The target is a Xylophilus general stress protein with an FMN-binding split barrel domain.

Target sequence: MKIEPQKNPGMQKVADLIDDIGPGMLTTHDAHGALTSRPMMPLQIDAAGSLWFFTRPSPEKQAKSGELNVAFAKQSSASYVSVTGSSEIVYDRAKIDELWLPMAKPWFPDGKEDPSLALLRVDVETAEYWDANSSSMVRLISMAAAAIAGKTPDLGENATVRNTPGAPTVESR

Starting minibinder: MSLEEKEEKLERLFRRRDYLFNQFMFSALQIQRQAGSGGSEEELEEMEEEVWEEYMEEMEELEELIDEMEEEIEEEEEQ

Here is the predicted structure of the unmutated complex.
Amino acid sequence: MKIEPQKNPGMQKVADLIDDIGPGMLTTHDAHGALTSRPMMPLQIDAAGSLWFFTRPSPEKQAKSGELNVAFAKQSSASYVSVTGSSEIVYDRAKIDELWLPMAKPWFPDGKEDPSLALLRVDVETAEYWDANSSSMVRLISMAAAAIAGKTPDLGENATVRNTPGAPTVESR
Amino acid sequence: MSLEEKEEKLERLFRRRDYLFNQFMFSALQIQRQAGSGGSEEELEEMEEEVWEEYMEEMEELEELIDEMEEEIEEEEEQ
């Protein structure tokens, strides 16, 4: 995964964990209101904290919107990430060209100009992670109050990260 | 099979297509990482072809099923 630098240290930790884990399970509501999940391989986390994926959108499915979750888990390292946010289908040529991978060509015969190729952008609103790969456990801690005084708080080993436009915050649970 | 049942089946076929693509991408990236980013172009191309062949027959069959179901739904909606 291509990682652009994150201003929020909690989001940088989230990005590093997602890159180590690889594919996530995207969970959305179907047409009947049930929750359904499918694997999604992330291509990038950008400077705004959005996750990017290749997708082949269907006209029948594009009208669905709402809050979603992407869950990442790697049992071998006891690493887990839960992302809550929303998504948008993106057809922007410049972004497709930026993220294009030659290994995707068997699935998109016309290459990066294939009409079935689009991007899914997941805008991260909150993230929660667990990383017990060391002798200590990672915990969630809210950072909102400490950041106002111009102090950099010590993050606990377990933190909930909120990625709001213009003012990302970290919340403890 | 009712129109609703056909639409549900089409939705499952779309989810299976998405699964195959993402599994292919994961498999291909895993092979590329194991060979190292400095692997020869021939090795990378060979890895892509092996992964392609593993998934190509299943994807082609799936696309045919999708096309058939979409046509059946369109015919029923025109009645």

All structures and binding outcomes here are computed predictions, not laboratory measurements.

The phenylalanine 24 to methionine variant, modelled with the target, is seemingly a weaker binder than the start. Neither design is placed reliably on the target, so contacts cannot explain the effect of this first-helix mutation. The start remains the running best.

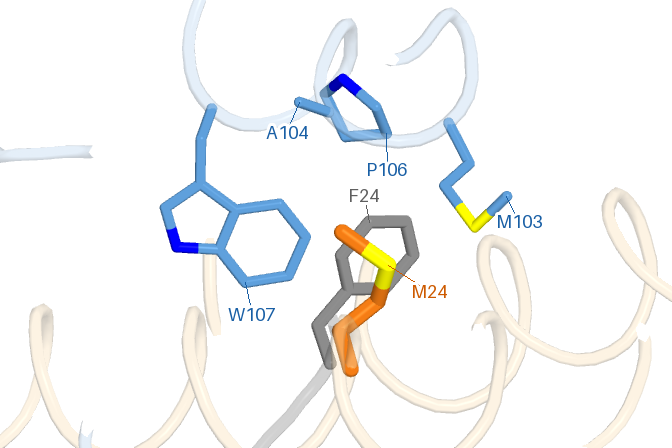
Phenylalanine 24 (gray) to methionine (orange), with target Met103, Ala104, Pro106 and Trp107 in blue. Throughout, dashed lines are the polar contacts of just the one model drawn; the text follows the consensus of the predictions, so the two can differ.

Were the binder to take on tyrosine 19 to aspartate, asparagine 22 to histidine, phenylalanine 24 to methionine and, in the loop, glycine 38 to serine, the predicted result would be weaker binding. Again there is no dependable complex to interpret, and the set is dropped.

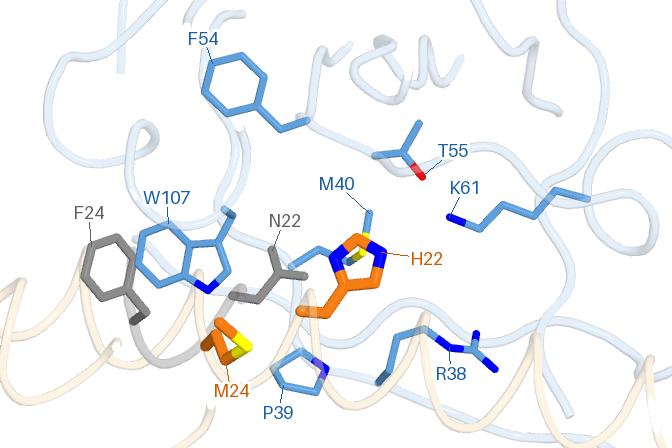
Asparagine 22 to histidine and phenylalanine 24 to methionine, with target Pro39, Met40, Phe54 and Trp107.

Phenylalanine 14 to leucine, phenylalanine 24 to methionine, arginine 33 to lysine and methionine 59 to lysine: a better predicted binder, now with a defined position on the target. Binder Met24 rests against target Met103 and Trp107, and binder Lys33 forms a salt bridge and a backbone hydrogen bond with target Asp19. From the second helix, Lys59 lies against target Pro106 and Trp107 and hydrogen-bonds to the proline's backbone. Binder Leu14 makes no lasting contact. Since Met24 alone is unfavorable, the gain probably needs at least one of its companions. All four carry forward.

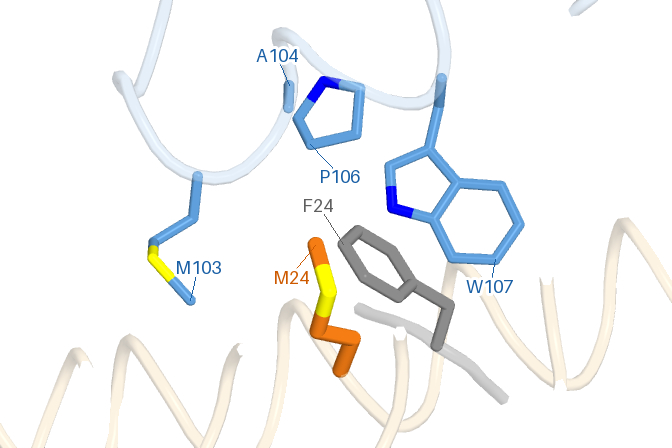
Phenylalanine 24 to methionine, with target Met103, Ala104, Pro106 and Trp107.

Glutamate 11 to tryptophan, alanine 28 to phenylalanine, tryptophan 52 to leucine and lysine 59 to isoleucine, applied together, yield a far looser predicted binder with no reliable placement. In the running best, Glu11 only grazes target Lys61, while binder Ala28, Trp52 and Lys59 together cover target Met103, Pro106 and Trp107. Disturbing the fit to that hydrophobic patch is a plausible cause, though no mutation is isolated. None is kept.

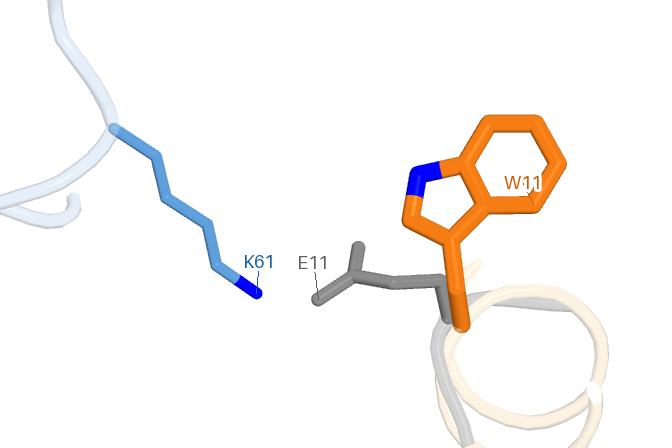
Glutamate 11 to tryptophan, overlaid on the earlier pose, with target Lys61.

The predicted binding outcome for asparagine 22 to histidine, compared with the running best, is a gain. Both side chains sit against target Met40 and Met41 and hydrogen-bond to the latter's backbone, so the contacts do not explain it. The ring may fill the space better while remaining able to hydrogen-bond. His22 joins the running best.

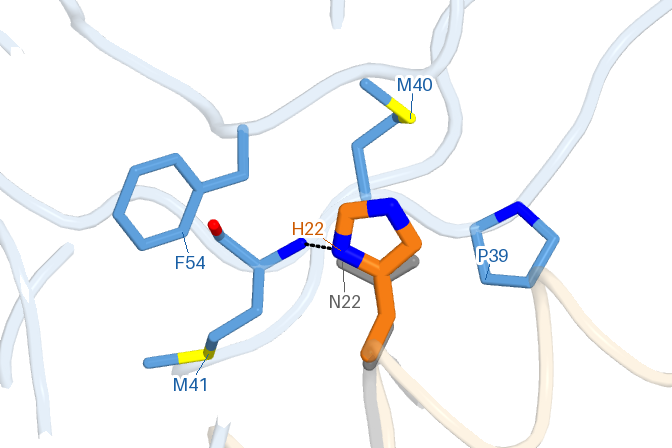
Asparagine 22 to histidine, with target Pro39, Met40, Met41 and Phe54.

Tyrosine 19 to aspartate makes predicted binding far weaker, and the binder's placement becomes uncertain. The tyrosine lies against target Pro39, a favorable pairing of aromatic ring and proline that a short carboxylate presumably cannot replace in this design. The mutation is set aside.

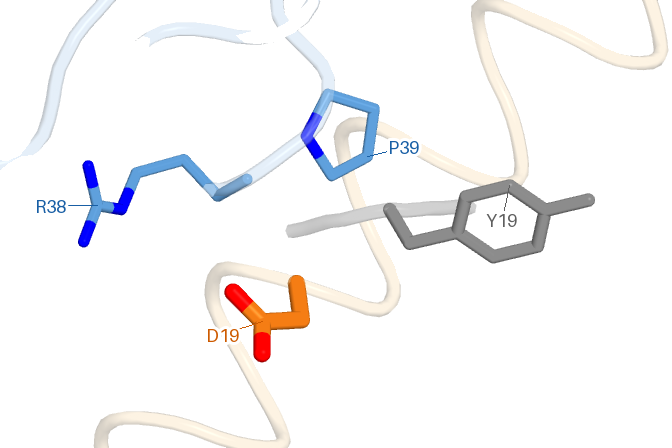
Tyrosine 19 to aspartate, with target Arg38 and Pro39.

The tyrosine 19 to arginine variant, modelled with the target, is seemingly a far weaker binder too, and is dropped. It gives up the same ring against target Pro39 and finds no settled position. With both charges unfavorable here, the sign of the charge is unlikely to be the explanation.

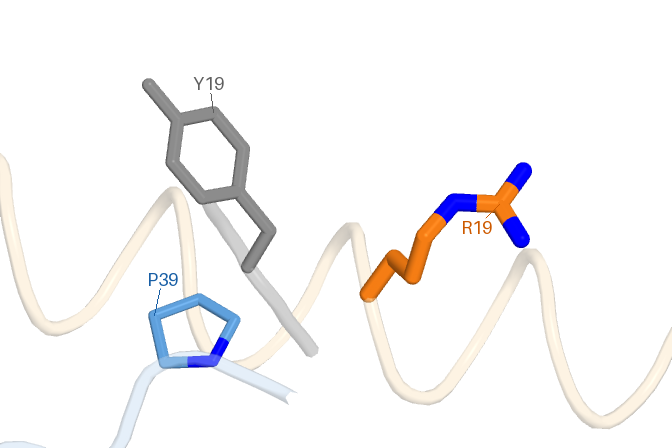
Tyrosine 19 to arginine, with target Pro39.

Were the binder to take on histidine 22 to asparagine, alanine 28 to leucine, methionine 56 to valine and glutamate 61 to lysine, binding would be expected to weaken. Binder Leu28 and Val56 still meet target Met103 and Pro106, respectively, and position 61 stays off the interface. Binder Asn22 hydrogen-bonds to the backbone of target Pro39 and Met41 but stops packing against Met41, and binder Met24 loses target Met103. Undoing the helpful histidine probably contributes. The running best stands.

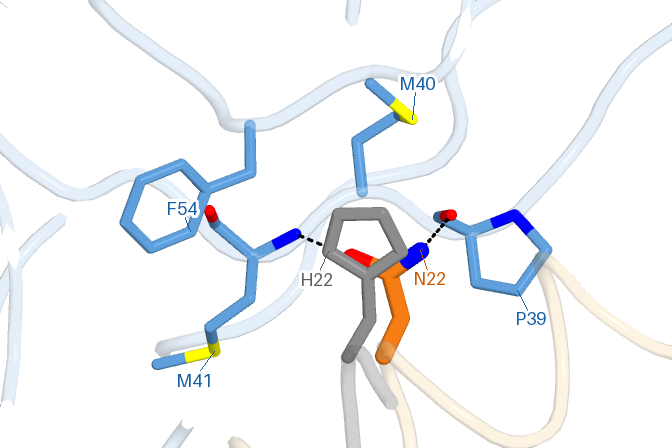
Histidine 22 to asparagine, with target Pro39, Met40, Met41 and Phe54.

Tyrosine 19 to aspartate, phenylalanine 21 to leucine, alanine 28 to asparagine and leucine 29 to aspartate: a better predicted binder, and the new running best. Binder Asp19 and Asn28 retain target Pro39 and Met103, respectively. Binder Leu21 keeps target Phe54, Ala104 and Trp107 but loses Phe108, while binder Asp29 keeps target Met41 but loses Leu101.

These contacts hardly explain a gain, which may arise nearby, where binder Asp18 gains a salt bridge to target Arg56 and binder Arg17 a backbone hydrogen bond to target Trp107. Aspartate at binder position 19, so costly alone, is tolerated in this company.

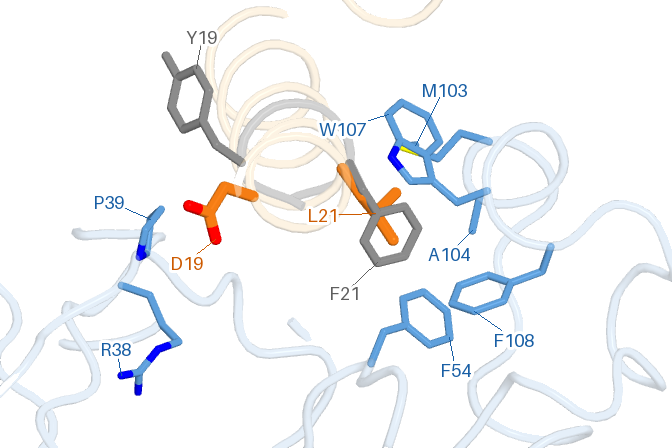
Phenylalanine 21 to leucine and tyrosine 19 to aspartate, with target Pro39, Phe54, Ala104, Trp107 and Phe108.

Arginine 17 to lysine, applied to this binder, yields a far looser predicted complex. The lysine stays near the like charge of target Arg56 and trades the hydrogen bond to target Trp107 for one to Ser116 and a salt bridge to Asp114. The binder shifts, and its Asp18 loses the salt bridge to target Arg56. The new contacts apparently fail to compensate, and the mutation is not kept.

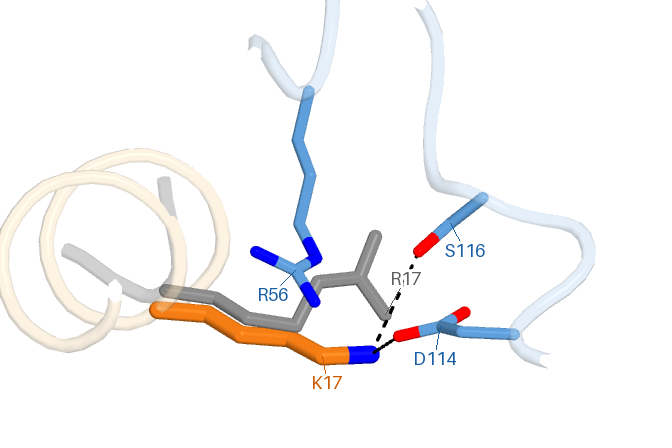
Arginine 17 to lysine, with the earlier binder overlaid on the variant's pose, beside target Arg56, Asp114 and Ser116.

The computed binding outcome for histidine 22 to arginine, against the running best, is a large loss. Histidine hydrogen-bonds to the backbone of target Met41 and Phe54, whereas arginine bonds to that of Pro39. Binder positions 21 and 22 both lose contact with target Phe54, suggesting that the long, charged side chain fits poorly against these strands. Histidine stays.

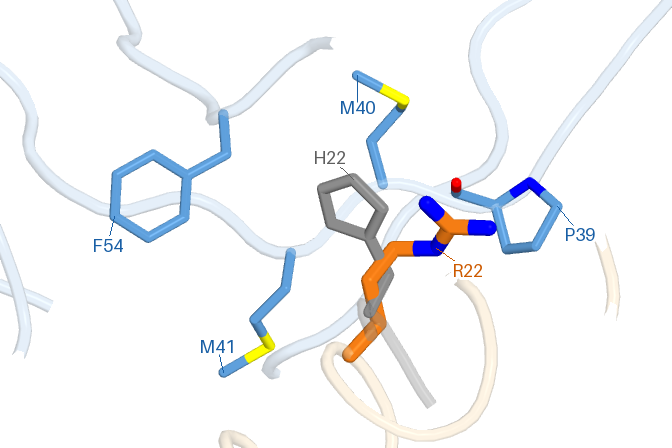
Histidine 22 to arginine, with target Pro39, Met40, Met41 and Phe54.

Aspartate 19 to serine makes predicted binding about the same. Either residue touches target Pro39, so the negative charge seems dispensable here. The running best keeps aspartate.

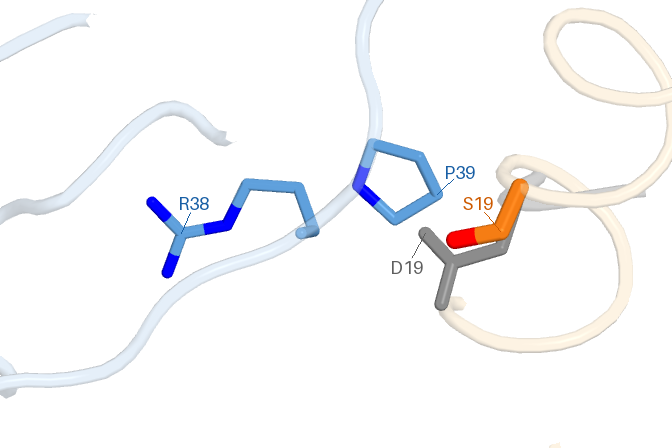
Aspartate 19 to serine, with target Arg38 and Pro39.

The variant combining arginine 15 to aspartate, arginine 17 to lysine, aspartate 18 to glutamate and methionine 56 to valine, modelled with the target, is seemingly a stronger binder. Position 15, previously unengaged, now forms a salt bridge with target Arg56, as does binder Glu11. The binder's longer Glu18 moves its salt bridge from target Arg56 to Lys61 and hydrogen-bonds to target Thr55 and the Arg56 backbone.

This time binder Lys17 preserves the backbone hydrogen bond to target Trp107, and binder Val56 covers target Pro106 and Trp107 as methionine did. Better charge matching is a likely reason for the gain, though no single mutation can be credited. All four carry forward.

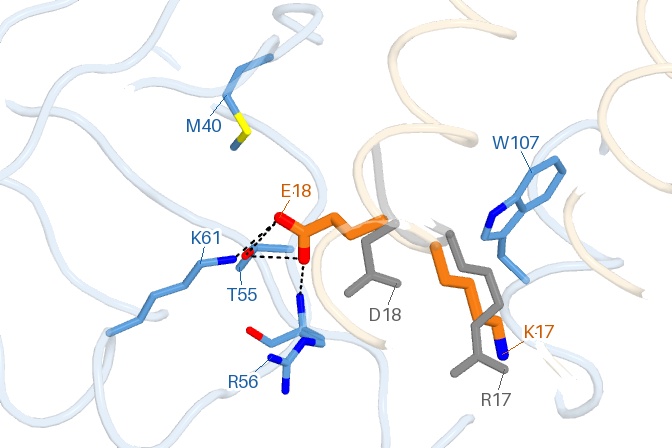
Aspartate 18 to glutamate and arginine 17 to lysine, with target Thr55, Arg56, Lys61 and Trp107.

Were the binder to take on glutamate 11 to tyrosine, aspartate 19 to tryptophan, methionine 25 to phenylalanine and asparagine 28 to lysine, predicted binding would weaken. Binder Tyr11 gives up the salt bridge to target Arg56, though it hydrogen-bonds to target Glu60. Binder Phe25 gains target Leu101 and Met103 but loses Leu43, while positions 19 and 28 keep their partners. Binder His22 also stops packing against target Pro39 and Phe54, so the added bulk may disturb neighboring contacts. The set is dropped.

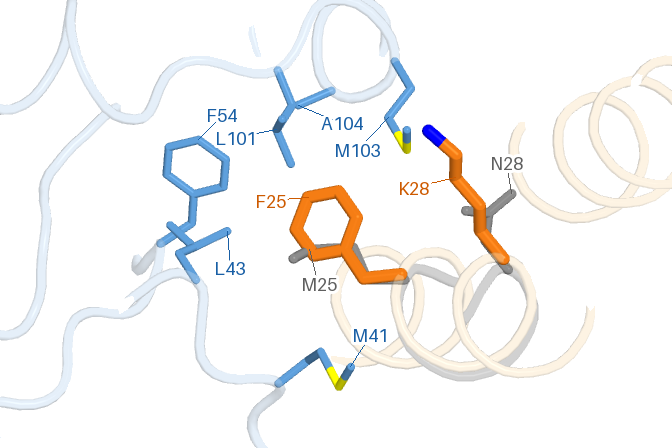
Methionine 25 to phenylalanine and asparagine 28 to lysine, with target Met41, Leu43, Phe54, Leu101 and Met103.

Glutamine 23 to leucine, phenylalanine 26 to isoleucine, glutamate 42 to alanine and glutamate 58 to leucine, applied together, yield a far looser predicted binder that cannot be placed reliably. Beforehand, binder Phe26 rests on target Pro23, binder Gln23 only brushes target Pro39, and neither glutamate makes a persistent contact. Losing the aromatic ring is a reasonable suspect, but removing polar surface residues could also matter. None is kept.

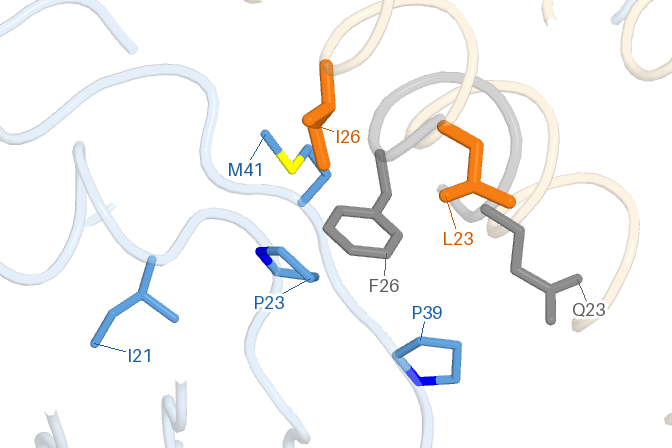
Phenylalanine 26 to isoleucine and glutamine 23 to leucine, overlaid on the earlier pose, with target Ile21, Pro23, Pro39 and Met41.

The best design overall is the variant that introduces Asp15, Lys17, Glu18 and Val56. It has a confidently modelled interface and is predicted to bind far better than the start.

Final sequence: MSLEEKEEKLERLLDRKEDLLHQMMFSNDQIQKQAGSGGSEEELEEMEEEVWEEYVEEKEELEELIDEMEEEIEEEEEQ

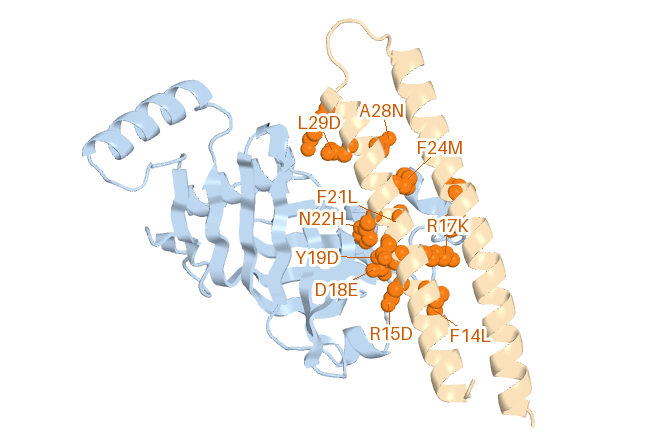
The final complex, with the target pale blue, the binder pale orange and side chains that differ from the start as orange spheres.

The predictions favor a binder with a hydrophobic center and charged flanks. On the first helix, Leu21, Met24 and Met25 supply nonpolar side chains for target Met41, Leu43, Phe54, Met103 and Trp107, while an aromatic at 26 covers target Pro23. On the second, Trp52, Val56 and the long side chain of Lys59 cover target Met103, Pro106 and Trp107. Histidine at binder position 22, hydrogen-bonded to the target backbone, has the clearest individual support, outperforming both asparagine and arginine. At the flanks, the models favor acids at binder positions 11, 15 and 18 facing target Arg56 and Lys61, and lysine at 33 reaching the backbone of target Asp19 and Asp20.

They disfavor arginine at 22, adding several bulky residues at once, and the combinations that remove binder Phe26, or Trp52 and Lys59. Binder positions 17 and 19 are best judged alongside their neighbors, since Lys17 and Asp19 each sharply weaken predicted binding when introduced alone, yet both belong to the best design.